# Reading a minibinder's interface with TsaB, swap by swap

A methionine on a target helix sits in the middle of this site, touched by both the first helix of the starting binder and the long loop that follows. The target is TsaB from Armatimonadota, the dimerization subunit of the tRNA threonylcarbamoyltransferase complex, and the binder is a 66-residue minibinder.

Target sequence: MTLALSTSSPIVSVCLFESGGRVLGSRESLAQQGASGTTLELVDEVLRQAGVPLKEVRRFVADVGPGSFTGTRVAVMLAKVWAHANGGEAAGVSSFDLIEGEIVAVPTGKSRWLVRSKEGSVLESREWRADWATYGTEGQPDSFPSAERAARLSEKLRFLKPEALAPAYGMEPSISRPKKPYGTAGSAP

Starting binder: GLTLEQKDQLFKKVMKRLFPEVLADLEEEEEDVEEEYVEEGVEKFKGKNPYEIVRASLEYAREKSQ

Modelled complex:
């Protein structure tokens, strides 16, 4: 049993799944009452739906960002504590992998994004583009990270001792500007 | 009373104190929460079941907003 948590965006999501990625329960909600409280409510709902007590969950997955610094720490903290308490393991997943799209962007401030290209390079941008899957951009549909997408990655997750799990504290070394932008796009508002 | 952000901060500080063996490497957040509340929460939940501590610490933090 694996419990995945995503708290890096305004939408909190939780997913319980089996080895091989079969989803037993999935919930998401706007974090208006705080990321910690919302996460616990969704975890309770998912575990109740599946008839699985938390003590029986041995694997935990956390969205490690990029995204909200304070929000991301909720998922990472819970994953580490519960894995430790249950004698289990924890894995990180990038928020880029939890957003559906070919070119994925995560907002990092007013008019700032971290963008992952089709080739996987990550780049800071000051201008949004219509072919990005992103959230929080006025006039563009939202594509939030979803913990349920961790189930599709179940065979690629790297489980660690809970002490070793950490947030992805910002950007790092492989950031570059794309040499060729996405193909010519007809964009619509 | 505490804001929603301060309640989250209180919860996180209590958890870091109760589980240093797994949370020691998490970077400190800039916090605006009185140490008195953190110490009270830590003493209240020390030695309890980790799942119960997570929930009880959150309820404690919510109550301090009133």
């Amino acid at each position: 049993m694996t419990l995945a948590l995503s708290t890096s965006s305004p939408i909190v999501s939780v997913c319980l799944f089996e080895s091989g990625g079969r989803v037993l329960g999935s919930r998401e909600s706007l974090a208006q009452q705080g990321a910690s409280g919302t996460t616990l409510e969704l975890v309770d709902e998912v575990l109740r739906q599946a008839g699985v007590p938390l003590k029986e969950v041995r694997r935990f997955v956390a969205d490690v960002g990029p995204g909200s610094f304070t929000g991301t720490r909720v998922a990472v903290m819970l994953a580490k504590v519960w894995a430790h308490a249950n004698g289990g393991e924890a894995a990180g997943v990038s928020s880029f992998d939890l957003i559906e799209g070919e070119i994925v962007a995560v907002p990092t401030g007013k008019s700032r994004w971290l963008v992952r290209s089709k080739e996987g390079s990550v780049l800071e941008s000051r201008e949004w583009r219509a072919d990005w899957a992103t959230y929080g951009t006025e006039g563009q549909p939202d594509s939030f990270p979803s913990a349920e997408r961790a189930a599709r990655l179940s065979e690629k997750l790297r489980f660690l001792k809970p002490e070793a799990l950490a947030p992805a504290y910002g950007m790092e070394p492989s950031i570059s500007r794309p040499k060729k932008p996405y193909g010519t796009a007809g964009s619509a508002p | 009373g505490l804001t929603l952000e301060q309640k989250d901060q209180l919860f996180k500080k209590v958890m870091k104190r109760l589980f240093p063996e797994v949370l020691a490497d998490l970077e400190e957040e800039e916090e605006d929460v009185e140490e008195e509340y953190v110490e009270e929460g830590v003493e209240k939940f020390k030695g309890k079941n980790p799942y119960e501590i997570v929930r009880a610490s959150l309820e404690y933090a919510r109550e301090k907003s009133q």

Every structure and every shift in binding here comes from computation, not experiment. Each design makes swaps in the parent sequence, meaning the best binder so far.

## Design 1: Asp8 to Thr, Leu26 to Lys

Swapping Asp8 to Thr and Leu26 to Lys makes predicted affinity fall sharply. In the parent sequence, Asp8 in the first helix hydrogen-bonds to target Ser36, while loop residue Leu26 rests on target Met77 and Pro167. A charge may suit that greasy patch poorly, but the variant cannot be placed reliably, and neither swap can be blamed alone. Both are dropped.

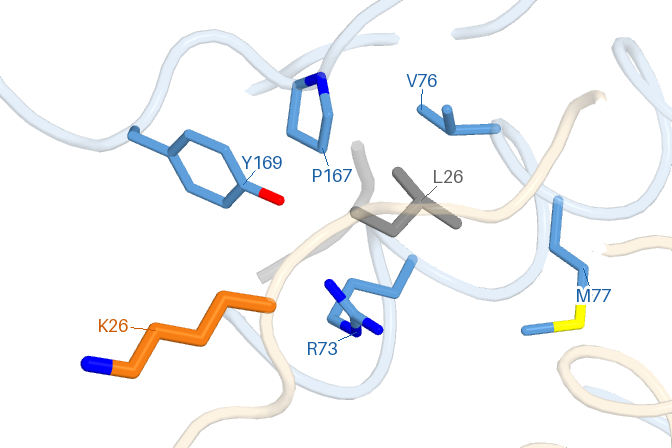
Leu26 to Lys, overlaid on the parent pose, with the old side chain gray, the new one orange and target Arg73, Val76, Met77, Pro167 and Tyr169 blue. Dashes in these pictures mark polar contacts in a single prediction; the description keeps to bonds found in a majority of the models.

## Design 2: Lys12 to Leu

Lys12 to Leu is predicted to improve binding greatly. Lysine reaches from the first helix to target Met77 and hydrogen-bonds to the backbone of target Thr70. Leucine instead nestles against target Arg73, Val74 and Met77, probably a better match for this largely nonpolar surface. Binder Glu5 gains a hydrogen bond to target Thr70, while binder Glu29 loses its salt bridge to target Arg73. Leu12 joins the parent sequence.

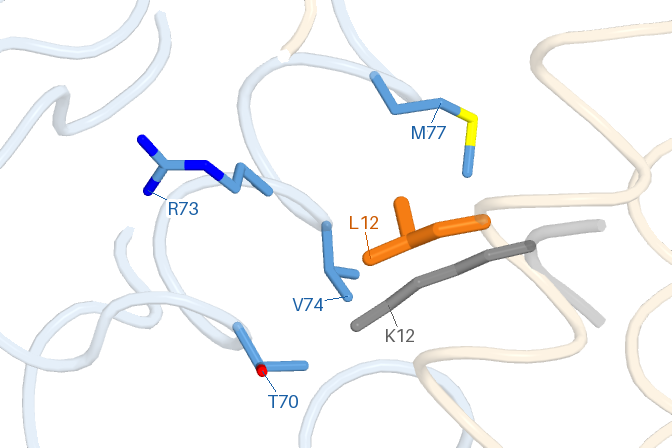
Lys12 to Leu beside target Thr70, Arg73, Val74 and Met77.

## Design 3: Leu23 to Phe

With Leu23 to Phe, predicted affinity falls steeply. Either side chain at this loop position touches target Met77, Lys80 and Val81, so its own contacts don't explain the drop. The larger ring may displace the loop, since binder Leu26 loses touch with target Val76. Leu23 stays.

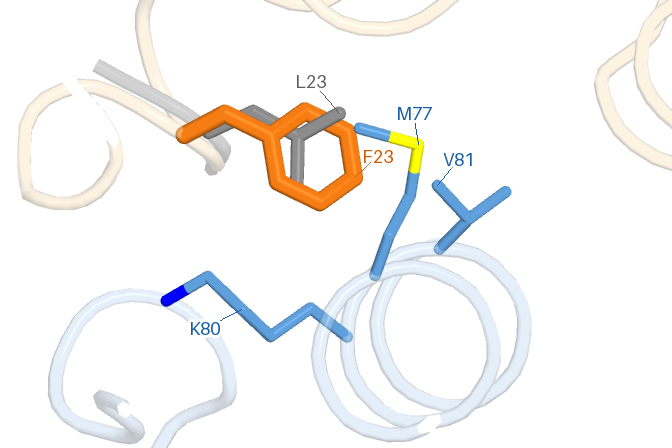
Leu23 to Phe beside target Met77, Lys80 and Val81.

## Design 4: Glu29 to Asp

Glu29 to Asp leaves predicted affinity about level. Both acids lean from the loop onto target Phe69, so the extra methylene seems unnecessary. The parent sequence keeps Glu29.

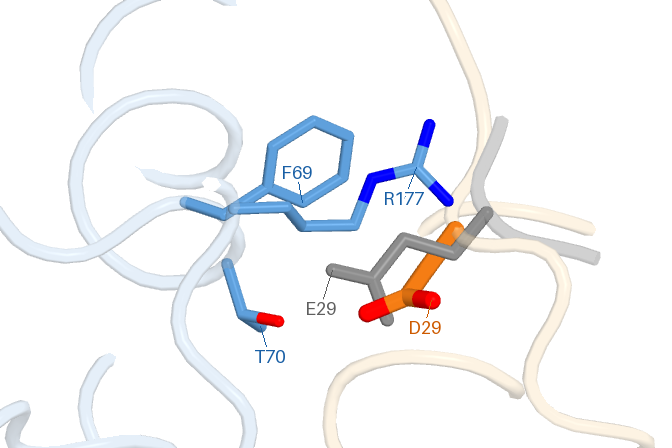
Glu29 to Asp near target Phe69, Thr70 and Arg177.

## Design 5: Phe11 to Val, Phe19 to Pro

Together, Phe11 to Val and Phe19 to Pro are predicted to impair binding severely. Phe11 in the first helix normally covers target Ser36 and Met77, and Phe19 in the loop meets target Val81. No dependable bound arrangement emerges for the variant. Valine's shorter reach or proline's backbone restriction could be responsible, and neither swap is kept.

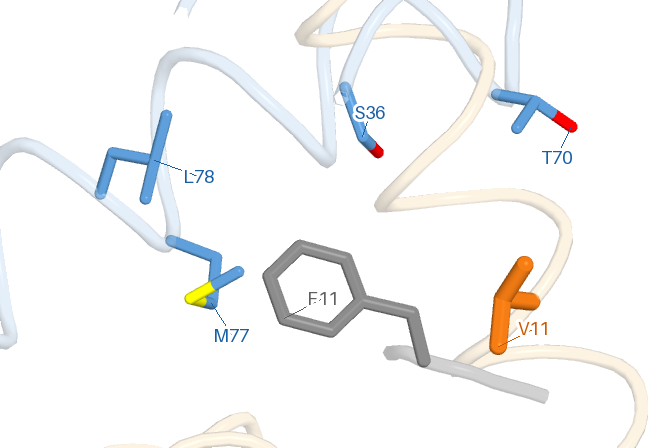
Phe11 to Val, overlaid on the parent pose, with target Ser36, Thr70, Met77 and Leu78.

## Design 6: Val22 to Glu, Leu58 to Gln

Predicted affinity rises strongly with Val22 to Glu and Leu58 to Gln. In the loop, Glu22 keeps valine's backbone hydrogen bond to target Lys80 and its contact with target His84, and adds a hydrogen bond to that histidine. In the third helix, Gln58 stays against target Ser36 and Leu40, leaves Gly37 and gains a hydrogen bond to the serine.

Each swap gives a polar target residue a partner, which may explain the gain, though their shares cannot be separated. Both enter the parent sequence.

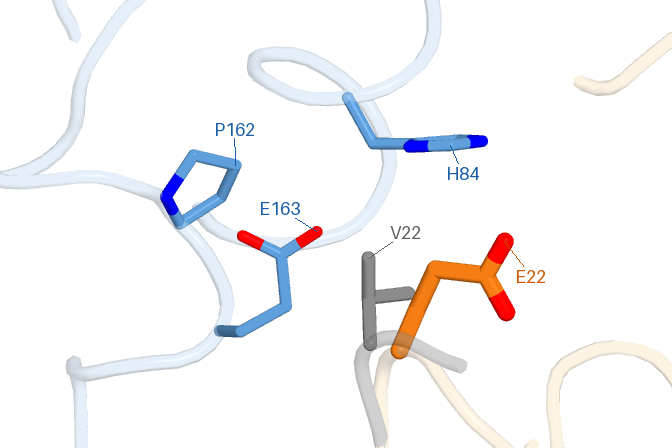
Val22 to Glu near target His84, Pro162 and Glu163.

## Design 7: Glu22 to Asp, Leu23 to Met

Glu22 to Asp with Leu23 to Met is predicted to impair binding. Asp22 preserves glutamate's contacts, but Met23 holds only target Met77, giving up Lys80 and Val81. Binder Gln58 also loses its hydrogen bond to target Ser36. Flexible methionine may fill the space less well than branched leucine, although this pair doesn't isolate it. Both swaps are discarded.

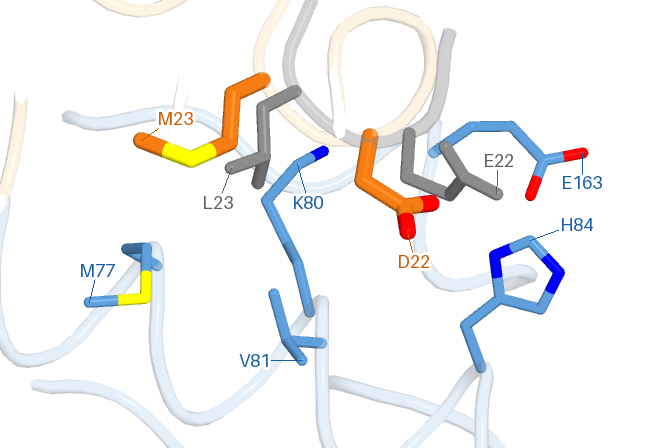
Glu22 to Asp and Leu23 to Met with target Met77, Lys80, Val81 and His84.

## Design 8: Leu4 to Gln, Tyr51 to Ser

Leu4 to Gln and Tyr51 to Ser bring a large fall in predicted affinity. Gln4 retains leucine's contacts with target Gln33 and Gly34 and adds a hydrogen bond to the glycine backbone. Tyr51, in the third helix, spans target Leu54, Lys55, Trp82 and Ala85 and hydrogen-bonds to Asn86, whereas serine only grazes the alanine. Losing the ring is the likelier cause, and the parent sequence stands.

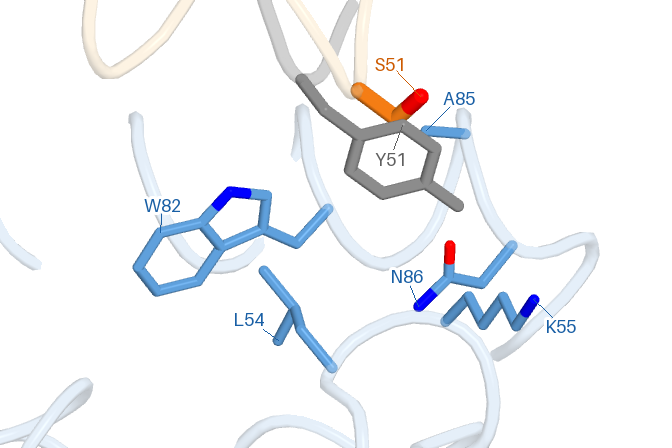
Tyr51 to Ser among target Leu54, Lys55, Trp82, Ala85 and Asn86.

## Design 9: Leu4 to Pro

Leu4 to Pro hardly moves predicted affinity. Proline keeps the contact with target Gln33 but loses Gly34. It is often tolerated near the start of a helix, which may apply here. The swap is not carried forward.

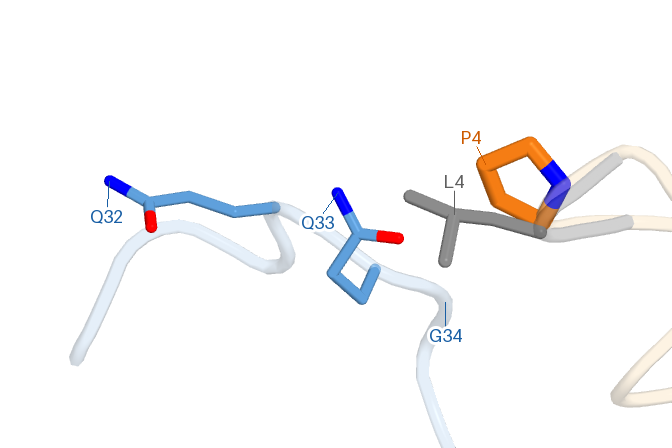
Leu4 to Pro, with the old binder overlaid on the new pose, near target Gln32, Gln33 and Gly34.

## Design 10: Asp25 to Asn

Predicted binding is essentially unchanged by Asp25 to Asn. The loop aspartate only brushes target Glu163 and Tyr169, while asparagine hydrogen-bonds to target Lys80 and the backbone of target Glu163 and Leu165. These bonds may merely replace ones made with water. Asp25 remains.

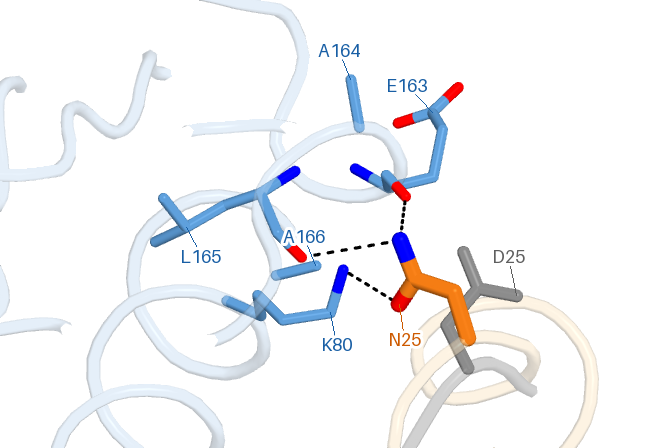
Asp25 to Asn near target Lys80, Glu163 and Leu165.

## Design 11: Glu29 to Pro

Glu29 to Pro is predicted to be about neutral for binding. Proline meets target Phe69 just as glutamate does, suggesting that this contact needs no charge. The parent sequence is unchanged.

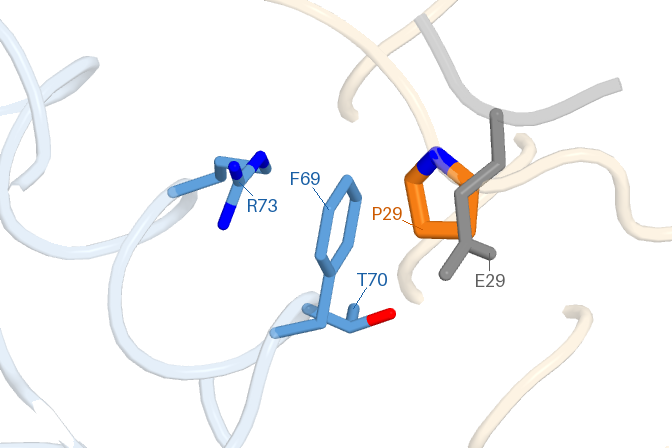
Glu29 to Pro beside target Phe69, Thr70 and Arg73.

## Design 12: Val14 to Ile

After Val14 to Ile, predicted affinity holds steady. Neither side chain at this first-helix position makes lasting contact with the target, so the added carbon presumably has nothing to offer the interface. Val14 stays.

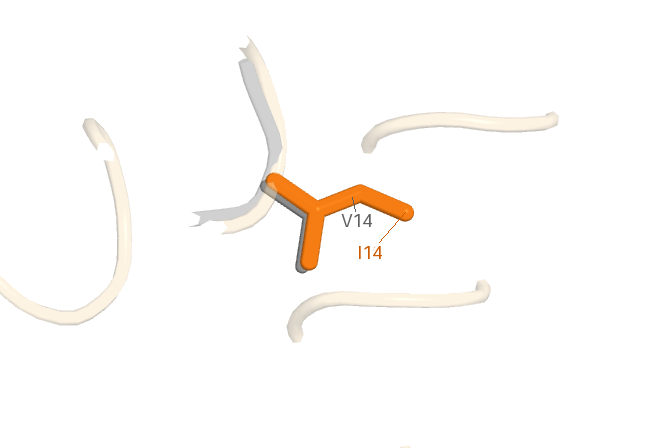
Val14 to Ile, with no target residue close enough to draw.

## Design 13: Asp25 to Asn, Glu34 to Ser

Pairing Asp25 to Asn with Glu34 to Ser makes little difference to predicted binding. Asn25 again bonds to target Lys80, Glu163 and Leu165, and its backbone now hydrogen-bonds to target Tyr169, without evident benefit. Binder loop position 34 has no stable target partner before or after. Neither swap is adopted.

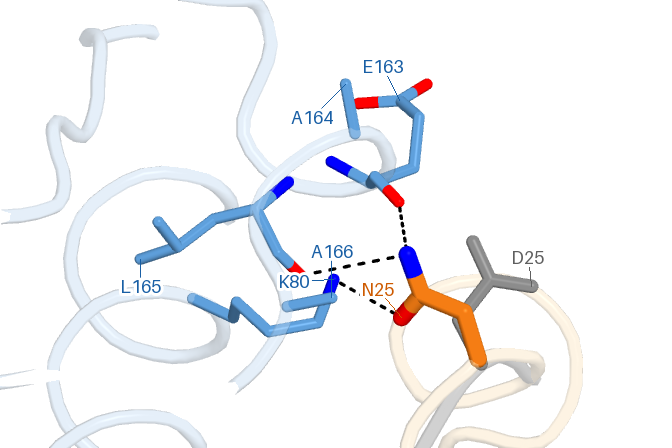
Asp25 to Asn with target Lys80 and Glu163 through Ala166.

## Design 14: Tyr51 to Phe

Tyr51 to Phe leaves predicted affinity much the same. The ring still covers target Leu54, Lys55, Trp82 and Ala85, and touches Asn86 without the hydrogen bond. Read alongside design 8, this suggests that the ring matters more than the hydroxyl. The parent sequence keeps tyrosine.

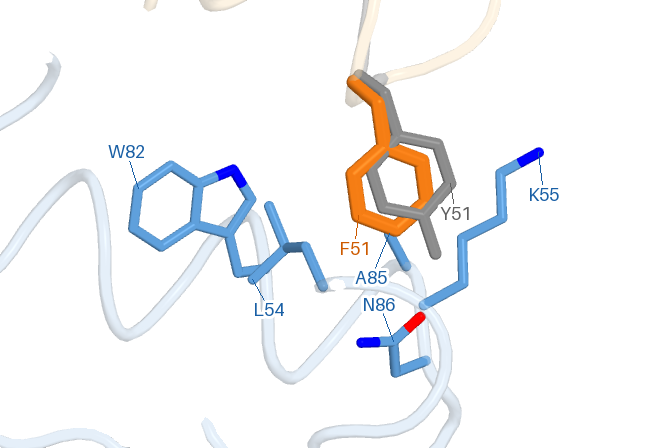
Tyr51 to Phe among target Leu54, Lys55, Trp82, Ala85 and Asn86.

## Design 15: Glu22 to Asp

On its own, Glu22 to Asp has no clear effect on predicted binding. Aspartate keeps the backbone bond to target Lys80 and still touches target His84, but loses the hydrogen bond to it and lies near the like charge of target Glu163. That bond therefore looks dispensable, and suspicion for design 7 falls on Met23, alone or in combination. Glu22 is retained.

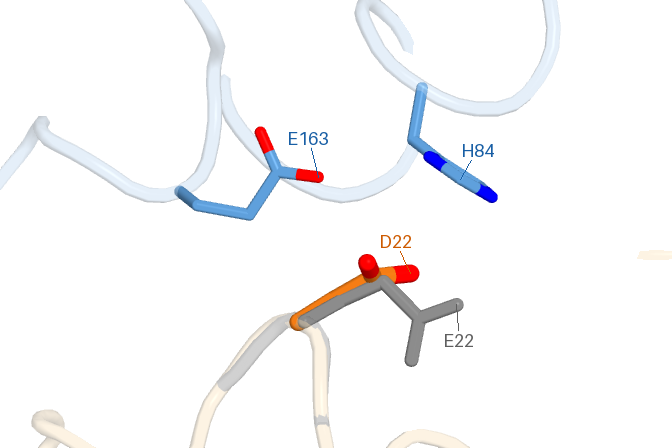
Glu22 to Asp near target His84 and Glu163.

## Design 16: Asp8 to Thr, Phe11 to Trp

With Asp8 to Thr and Phe11 to Trp, predicted affinity stays roughly level. Thr8 gives up aspartate's hydrogen bonds to target Ala35 and Ser36 and touches only Thr70. Trp11 keeps phenylalanine's partners and also reaches target Leu40, Val74 and Leu78.

A loss and a gain may cancel, or both may be small. Threonine's tolerance here hints that Lys26 is the trouble in design 1, though the backgrounds differ. Neither swap is kept.

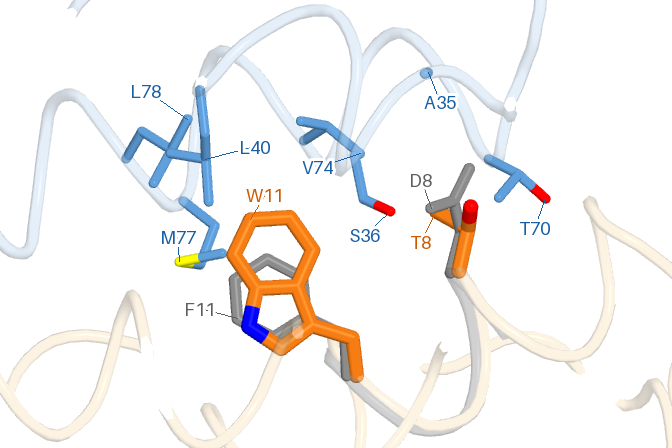
Asp8 to Thr and Phe11 to Trp with target Ala35, Ser36, Leu40, Thr70, Val74, Met77 and Leu78.

## Design 17: Leu12 to Asn, Arg55 to Asn

Leu12 to Asn plus Arg55 to Asn is predicted to impair binding greatly. Asn12 behaves like the original lysine, touching target Met77 and bonding to the Thr70 backbone while abandoning Arg73 and Val74. In the third helix, Asn55 loses arginine's salt bridge to target Asp44 and its contact with target Leu40. Either loss could matter, and both swaps are dropped.

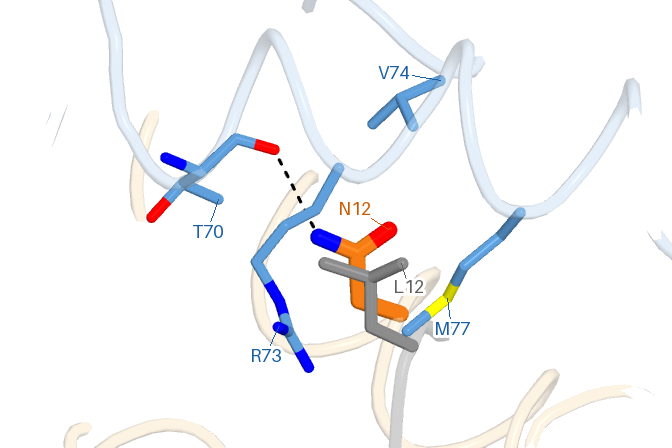
Leu12 to Asn beside target Thr70, Arg73, Val74 and Met77.

## Design 18: Asp25 to Asn, Glu29 to Pro

Combining Asp25 to Asn and Glu29 to Pro leaves predicted affinity about where it is. Asn25 makes its familiar bonds to target Lys80, Glu163 and Leu165, while Pro29 leaves target Phe69 and just skims Arg73. These individually neutral swaps add up to no gain, so the parent sequence stands.

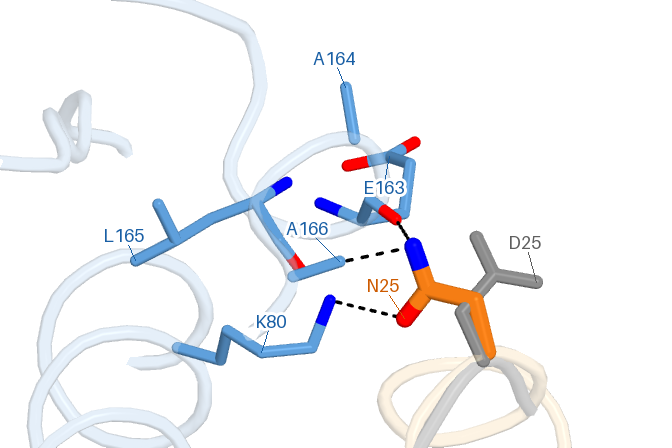
Asp25 to Asn beside target Lys80, Glu163, Ala164 and Leu165.

## What this target wants from a binder

The best binder is design 6, which carries Lys12 to Leu, Val22 to Glu and Leu58 to Gln and is predicted to bind far better than the start.

Final binder: GLTLEQKDQLFLKVMKRLFPEELADLEEEEEDVEEEYVEEGVEKFKGKNPYEIVRASQEYAREKSQ

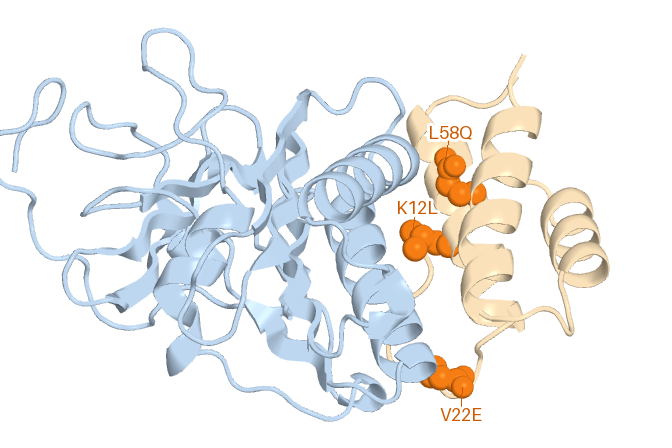
The final complex, with the target pale blue, the binder pale orange and the side chains that differ from the start as orange spheres.

The predictions favor nonpolar cover for the target helix bearing Val74, Met77 and Val81. Leucine at binder position 12 is the clearest case, being the only gain traced to a single swap. Binder Phe11, Met15, Phe19, Leu23 and Leu26 complete that cover. Shape appears to count too: position 23 prefers leucine to phenylalanine and probably to methionine, while position 11 accepts tryptophan, at least alongside Thr8.

On the binder's third helix, the predictions favor an aromatic ring at position 51 against target Trp82, either tyrosine or phenylalanine. Evidence from paired swaps also supports Arg55 facing target Asp44, Gln58 beside target Ser36 and, in the loop, an acid at position 22 by target His84.

Avoid polar side chains at binder position 12. Be wary of shrinking positions 11, 51 or 55, or placing lysine at 26 or proline at 19, although each of these is tested only in a pair. The single swaps at binder positions 4, 14, 25 and 29 leave predicted affinity about level, even where they add hydrogen bonds.